The target is a HepT-like ribonuclease domain-containing protein from Gammaproteobacteria.

Target sequence: MSDNAYITLLRLSLSQYQAELGKLRQLLSQRALSNLEYRAAERTLQASIGACIGIAKHWAKALAGHSPQDAYQAFEILCQRGAQPDDELSGGVK

Starting minibinder: MTAEEARRRLARMKRGVRVFRRRIESPPFSDEESEEYREVARELVDFIEELLDLVEEIIDERESGGGSVERIQELVERIRDYVAPLIAFL

Predicted starting complex, target first:
Amino acid sequence: MSDNAYITLLRLSLSQYQAELGKLRQLLSQRALSNLEYRAAERTLQASIGACIGIAKHWAKALAGHSPQDAYQAFEILCQRGAQPDDELSGGVK
Amino acid sequence: MTAEEARRRLARMKRGVRVFRRRIESPPFSDEESEEYREVARELVDFIEELLDLVEEIIDERESGGGSVERIQELVERIRDYVAPLIAFL
Repeated sequence: MSDNAYITLLRLSLSQYQAELGKLRQLLSQRALSNLEYRAAERTLQASIGACIGIAKHWAKALAGHSPQDAYQAFEILCQRGAQPDDELSGGVK
Repeated sequence: MTAEEARRRLARMKRGVRVFRRRIESPPFSDEESEEYREVARELVDFIEELLDLVEEIIDERESGGGSVERIQELVERIRDYVAPLIAFL
């Protein structure tokens, strides 16, 4: 069993995001959402997308042995598609 | 931007999220830690898809209630910007 602290904290965050979604769905079933409630949906979406990027970076780091420079590099490492990640990242020398 | 255009942009974003889902299933690594990353990523993608469904419901509510097109546009534009990193290299 992994003791990865990042994954543990992410699962807690996800539980909180899921609770927020449930609240927003219940409210929307009753009435139009207020401005604050729209912002809550937006903030939760922003946080969850950021979490996807965080997963990509942490997982890519575990696979590659070093921190990716940005989300693009992280996704390339994870996808293993197209050009080799290390060669392309160093290829800026052309 | 019309509600119909907003829905089309959401559908494109949902497709991008589905591509990301396929990408997290693809890495050939099956060590315990990689499986944990894959599992939590899968759960997060499920959540994001449900949240995008909620956004679509919000658009529907605003359209039927005569709500501000400007607010719908703002929401969709921000969602596009947030999702772009997931789909930019796919």

All structures and binding changes here are computed predictions, not measurements.

The first step concerns Leu51Gly/Ser68Asp/Glu74Trp, which is predicted to bind more tightly than the starting design and becomes the current lead. On binder helix 3, Glu74 has no lasting contact, whereas tryptophan lies against target Tyr38, Arg39 and Glu42. Gly51, on helix 2, gives up most of leucine's packing with target Thr44 and Leu45, and loop position 68 stays out of contact. The new aromatic surface is the likeliest benefit, though it is not tested alone.

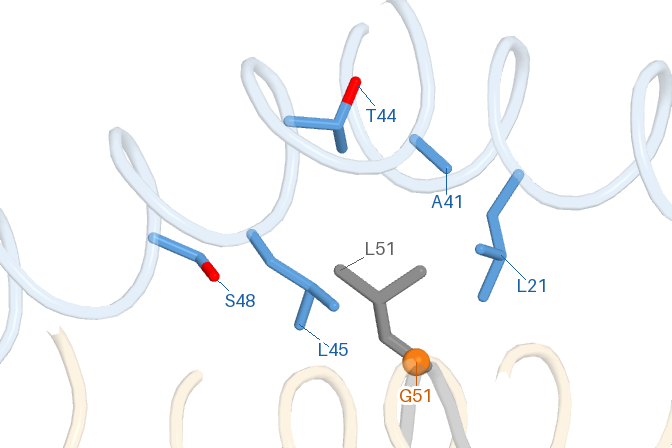
Leu51Gly is shown near target Leu21, Thr44 and Leu45, with the old residue gray, the new one orange and the target blue. In every panel, a dashed line is a polar contact in that particular model; some don't hold up in repeat predictions, and the text doesn't count them.

Predicted binding deteriorates after Ile24Tyr/Glu39Met/Tyr82Thr. On helix 1, Tyr24 gains packing with target Trp59 and Phe75. However, Met39 cannot keep the salt bridge to target Arg11, and the shorter Thr82 loses the hydrogen bond to target Glu42. These polar losses may outweigh the added packing.

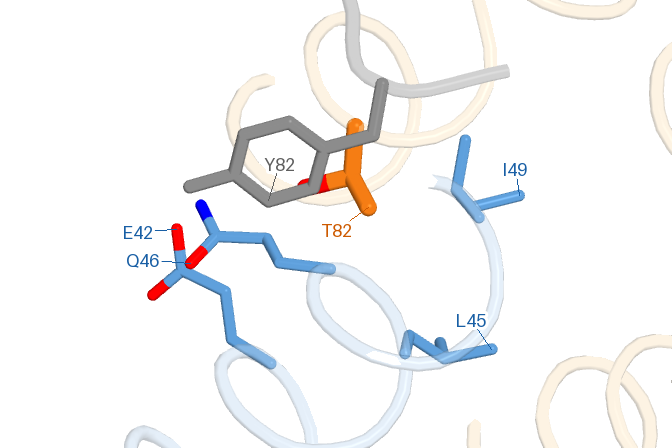
Tyr82Thr is shown with target Glu42, Leu45, Gln46 and Ile49.

The Ser34Asp/Tyr37Val/Val40Leu variant is modelled as a looser binder than the current lead. At the start of helix 2, Asp34 trades a hydrogen bond with target Trp59 for one with His58. Val37 no longer reaches target His58, and Leu40 loses target Ile7 and Ile55, suggesting poorer coverage of this largely hydrophobic patch.

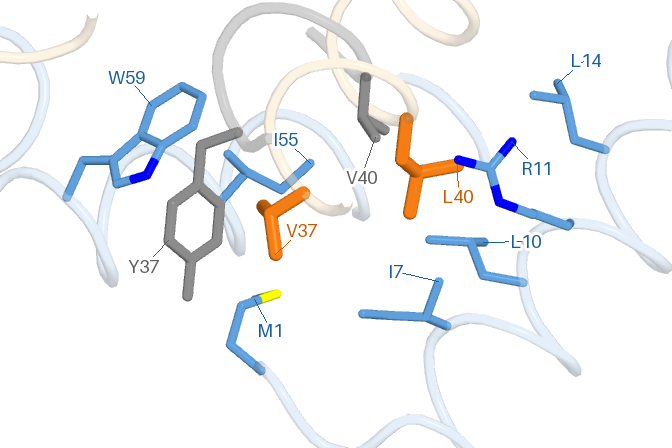
Tyr37Val/Val40Leu is shown with target Ile7, Leu10, Arg11, Ile55 and Trp59.

For Tyr37His/Arg38Lys/Val45Ile/Ile58Leu, the prediction is greatly reduced binding. His37 hydrogen-bonds to target His58 but loses Ser2 and Ile7. Binder positions 38 and 45 keep their partners, and Leu58 adds target Leu28, so the smaller, more polar ring at 37 is the main suspect.

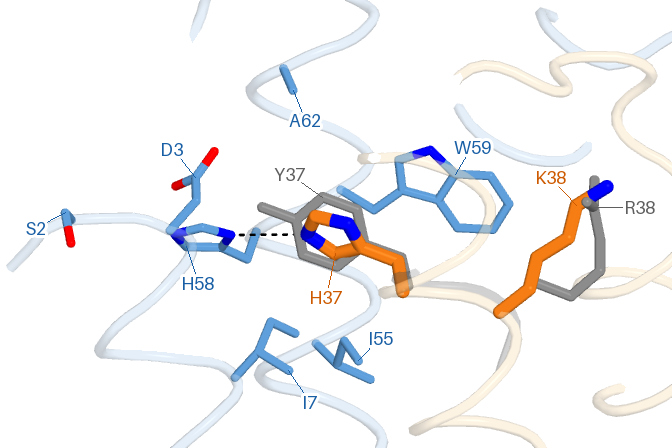
Tyr37His/Arg38Lys is shown with target Ile7, Ile55, His58 and Trp59.

The interaction made by Glu43Arg/Val45Met/Leu54Phe/Ile58Pro is predicted to lose strength against the current lead. Arg43 replaces a salt bridge to target Arg11 with a like charge. Pro58 loses target Leu33, only grazes Tyr38 and may distort helix 2. Extra packing by Met45 and Phe54 apparently cannot compensate.

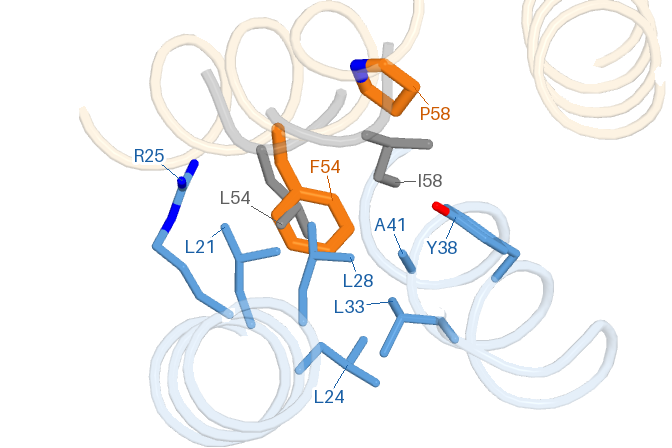
Leu54Phe/Ile58Pro is shown with target Leu21, Leu28, Leu33 and Tyr38.

With Phe20Val/Pro28Asp/Glu50Asp/Phe89Asp included, the binder is expected to outbind the current lead, and all four mutations carry forward. Asp50, on helix 2, keeps its backbone hydrogen bond to target Arg25 and adds a salt bridge to it, along with packing against Leu21. In the first loop, Asp28 hydrogen-bonds to target Gln84 and, through its backbone, to Gly82, which proline merely rests against. Val20 retains target Phe75 but loses Cys52, while Asp89 moves from target Phe75 and Cys79 to Tyr72. The new polar bonds may explain the gain, but no single mutation can be credited.

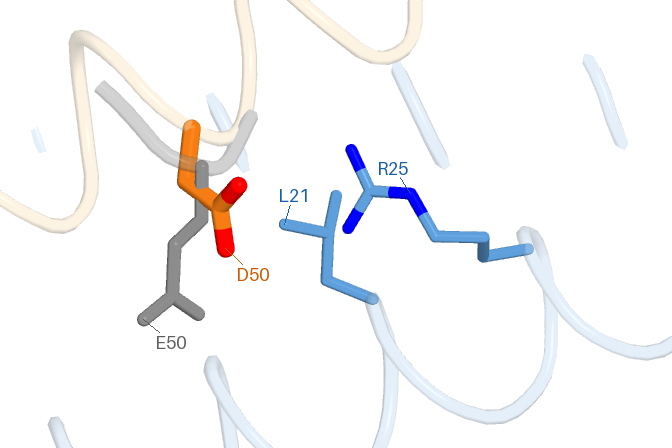
Glu50Asp is shown with target Leu21 and Arg25.

As for Pro27Leu/Tyr37Thr/Val40Leu/Ile58Leu, it is predicted to bind far more loosely than the new lead. Leu27 adds target Trp59, Leu58 adds target Leu28, and Leu40 keeps valine's partners. Thr37 loses target Ile7, Ile55 and His58, holding only Trp59, which again suggests a cost to shrinking this side chain.

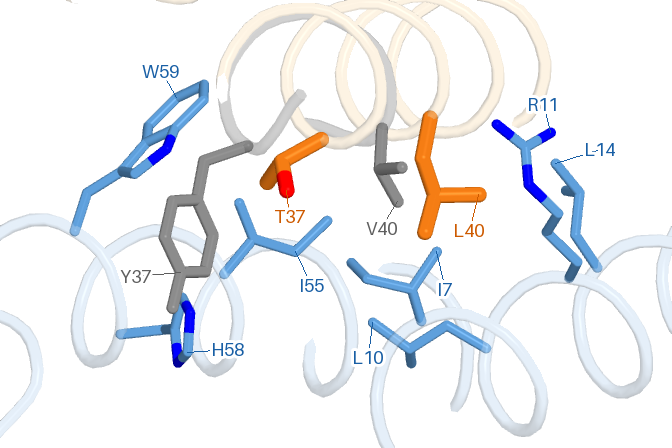
Tyr37Thr/Val40Leu is shown with target Ile7, Leu10, Ile55, His58 and Trp59.

After Leu54Phe/Trp74Leu/Leu86His, computed binding deteriorates sharply. Phe54 extends to target Leu28 and Leu33, but helix 3 loses contact near both ends. Leu74 lets go of target Tyr38, Arg39 and Glu42, and the polar His86 leaves the hydrophobic patch of target Ile49, Cys52, Ile53 and Phe75. Either loss could be responsible.

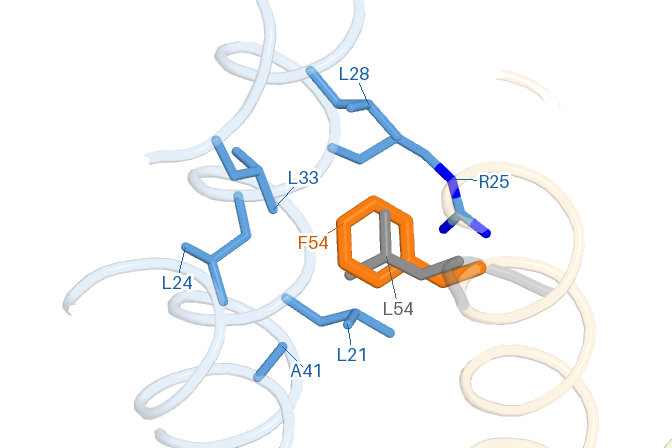
Leu54Phe is shown with target Leu21, Leu24, Arg25, Leu28 and Leu33.

The Arg23Ala/Tyr37Phe/Asp50Glu variant is modelled as much looser than the current lead. Ala23, on helix 1, loses target Cys79, and Glu50 loses the salt bridge to target Arg25 despite keeping its charge, so the acid's length may matter. Phe37 preserves all of tyrosine's packing partners, and its contacts do not show whether the missing hydroxyl costs anything.

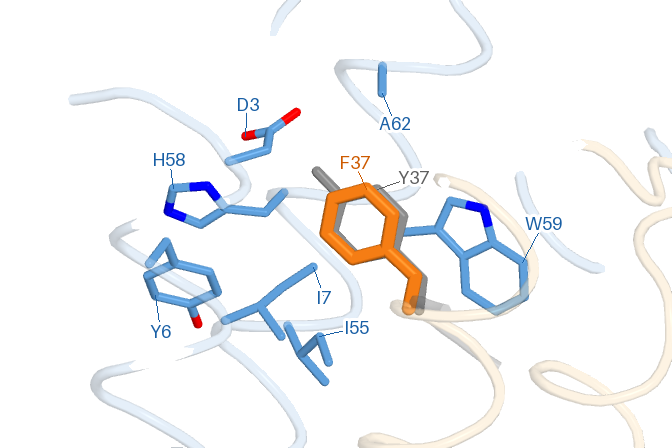
Tyr37Phe is shown with target Asp3, Ile7, Ile55, His58 and Trp59.

For Val20Trp/Gly51Met/Arg78Tyr/Ile79His, the predicted effect is a large reduction in binding. Trp20 adds target Cys52 and Ala56, and Met51 fills the space beside target Leu21, Ala41, Thr44 and Leu45. On helix 3, though, Tyr78 forfeits the salt bridge to target Glu42, Tyr82 loses its hydrogen bond to that same acid, and His79 leaves target Leu45. Added bulk seems a poor substitute for these contacts.

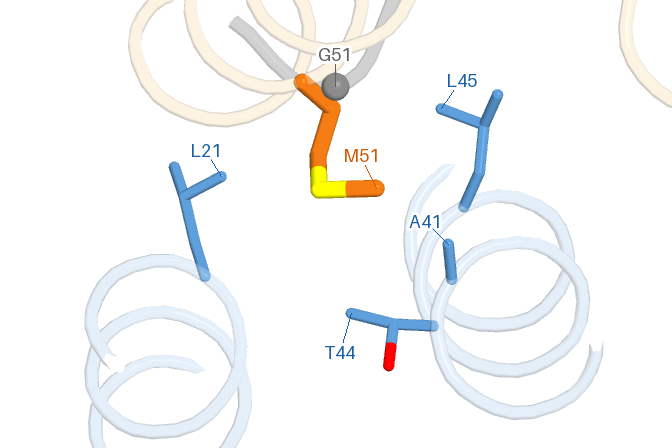
Gly51Met is shown with target Leu21, Ala41, Thr44 and Leu45.

The interaction made by Arg23Ala/Asp28Asn/Tyr37Asp/Asp50Glu is predicted to be far weaker than the current lead's. The binder cannot be placed reliably, so its new contacts are unknown. Putting a charge where Tyr37 covers target Ile7, Ile55 and Trp59 is plausibly costly, although Ala23 and Glu50 also appear in an earlier setback.

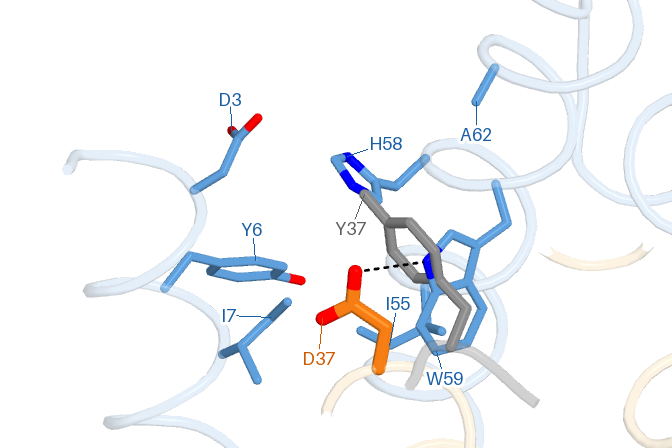
Tyr37Asp, whose placement is uncertain, is shown with target Ile7, Ile55, His58 and Trp59.

Carrying Ile24Pro/Phe47Leu/Leu90Lys, the binder is expected to underperform the current lead by a wide margin. Leu47, midway along helix 2, loses target Thr44 but keeps its other partners, while binder positions 24 and 90 have little contact before or after. These small changes hardly explain the drop. Proline may disturb helix 1 and the following loop, where Pro27 loses target Leu78.

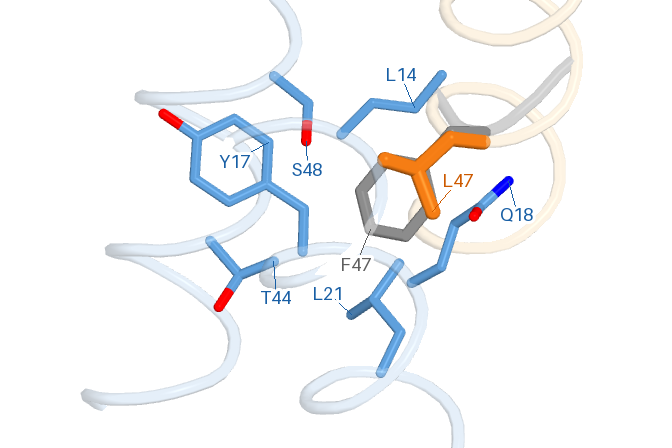
Phe47Leu is shown with target Leu14, Tyr17, Leu21 and Thr44.

Turning to Asp50Leu/Glu61Asn/Arg62Gln/Ile79Ser, the binder is predicted to hold the target more loosely. Leu50 loses both the salt bridge and the hydrogen bond to target Arg25, Asn61 loses target Ala32, and Ser79 scarcely reaches target Leu45. A new hydrogen bond from Gln62 to target Tyr38 appears insufficient to offset this.

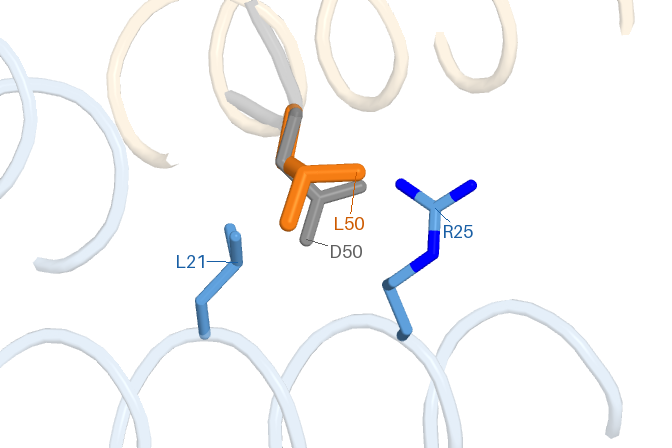
Asp50Leu is shown with target Leu21 and Arg25.

Modelled binding falls steeply after Phe29Met/Ser34Tyr/Ile58Trp/Tyr82Ser. In the first loop, Met29 gives up phenylalanine's contacts with target Trp59, Leu63, Arg81 and Gly82. Tyr34 and Ser82 lose hydrogen bonds to target Trp59 and Glu42, respectively. Trp58 adds target Leu28 and Ala41, but the losses probably dominate.

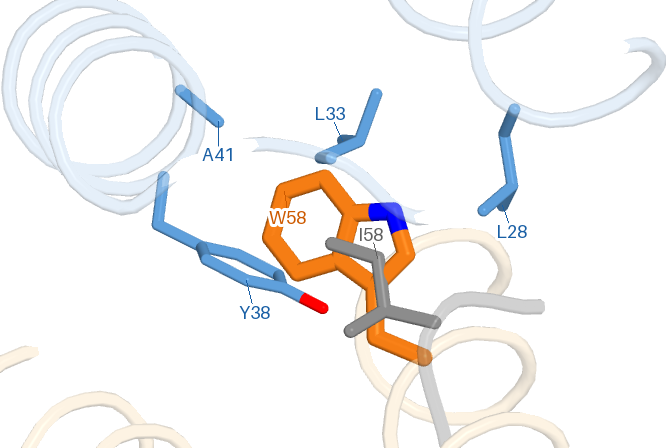
Ile58Trp is shown with target Leu28, Leu33, Tyr38 and Ala41.

The Leu52Pro/Arg78Pro/Leu86Phe variant is computed to be far looser than the current lead. No dependable arrangement of the complex emerges, so the fit of Phe86 cannot be judged. Prolines inside helices 2 and 3 may disrupt the fold, and Pro78 also removes the charge that pairs with target Glu42.

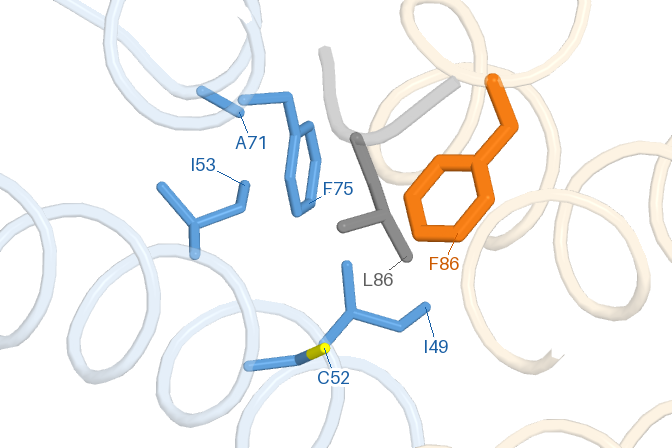
Leu86Phe is shown with target Ile49, Cys52, Ile53 and Phe75, with the variant overlaid on the current lead's pose.

For Tyr37Ile/Tyr82Arg/Val83Phe, the prediction is strongly reduced binding. Ile37 gains target Tyr6 but loses His58, and nearby binder Ser34 loses its hydrogen bond to target Trp59. Arg82 fails to engage target Glu42 despite its complementary charge, while Phe83 simply keeps target Ile49. Losing either tyrosine could account for the result.

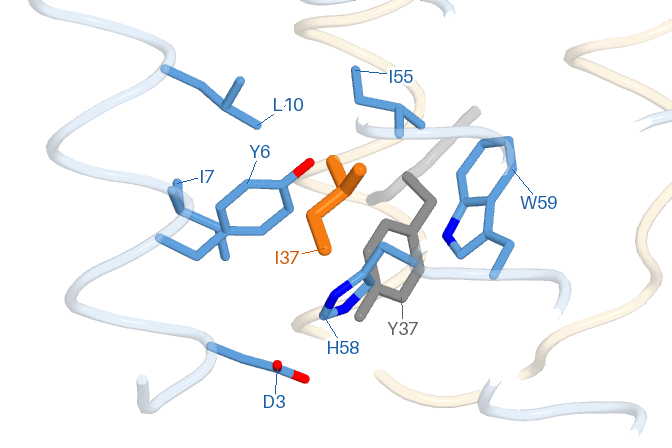
Tyr37Ile is shown with target Tyr6, Ile7, Ile55, His58 and Trp59.

The interaction made by Pro27Leu/Asp28Phe/Ile58Met is predicted to keep about the strength of the current lead, which stays in place. Leu27 adds target Trp59, Cys79 and Gly82, Phe28 exchanges hydrogen bonds for packing against target Pro85, and Met58 keeps isoleucine's partners. Packing may therefore be able to replace this loop's polar bonds.

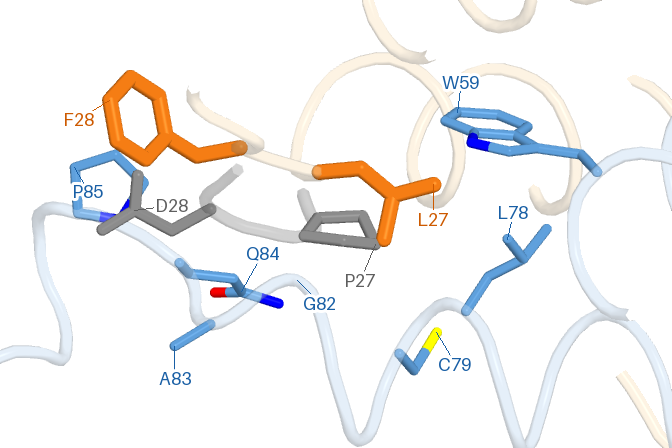
Pro27Leu/Asp28Phe is shown with target Trp59, Leu78, Gly82, Gln84 and Pro85.

The best design combines the first and sixth steps, Phe20Val/Pro28Asp/Glu50Asp/Leu51Gly/Ser68Asp/Glu74Trp/Phe89Asp, and is predicted to bind far better than the start.

Final sequence: MTAEEARRRLARMKRGVRVVRRRIESPDFSDEESEEYREVARELVDFIEDGLDLVEEIIDERESGGGDVERIQWLVERIRDYVAPLIADL

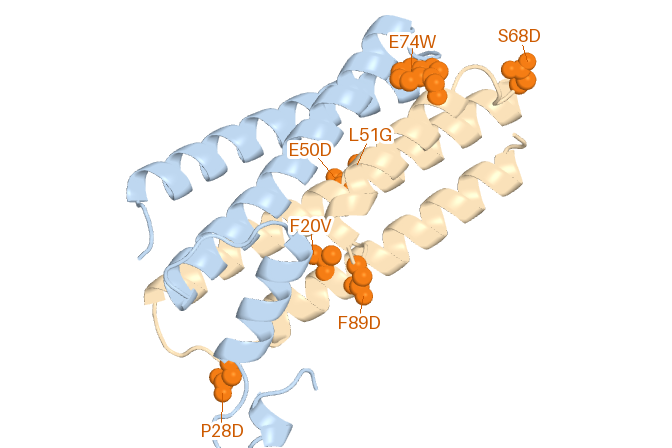
The final complex is shown with the target pale blue, the binder pale orange and the side chains that differ from the start as orange spheres.

The predictions favor a long hydrophobic interface edged with matched charges, although each residue's role is inferred from grouped mutations. On binder helix 2, they favor Tyr37 against target Ile7, Ile55, His58 and Trp59: every variant replacing it fares worse, even with phenylalanine. Binder Phe29 and Ser34 also hold target Trp59, and Phe47 covers target Leu14, Tyr17 and Leu21. Acids at binder positions 39 and 43 suit target Arg11, and aspartate at 50 suits target Arg25. On helix 3, the favored set is Trp74 against target Tyr38 and Arg39, Arg78 and Tyr82 bonded to target Glu42, and the aliphatic Ile79 and Leu86 on the hydrophobic surface formed by target Leu45, Ile49, Ile53 and Phe75.

Binder positions 27, 28 and 58 appear to allow some variation, and position 51 needs no side chain. The predictions discourage new prolines within helices, positive charge beside target Arg11, polar replacements at binder positions 79 and 86, and bulk added at the expense of the bonds to target Glu42.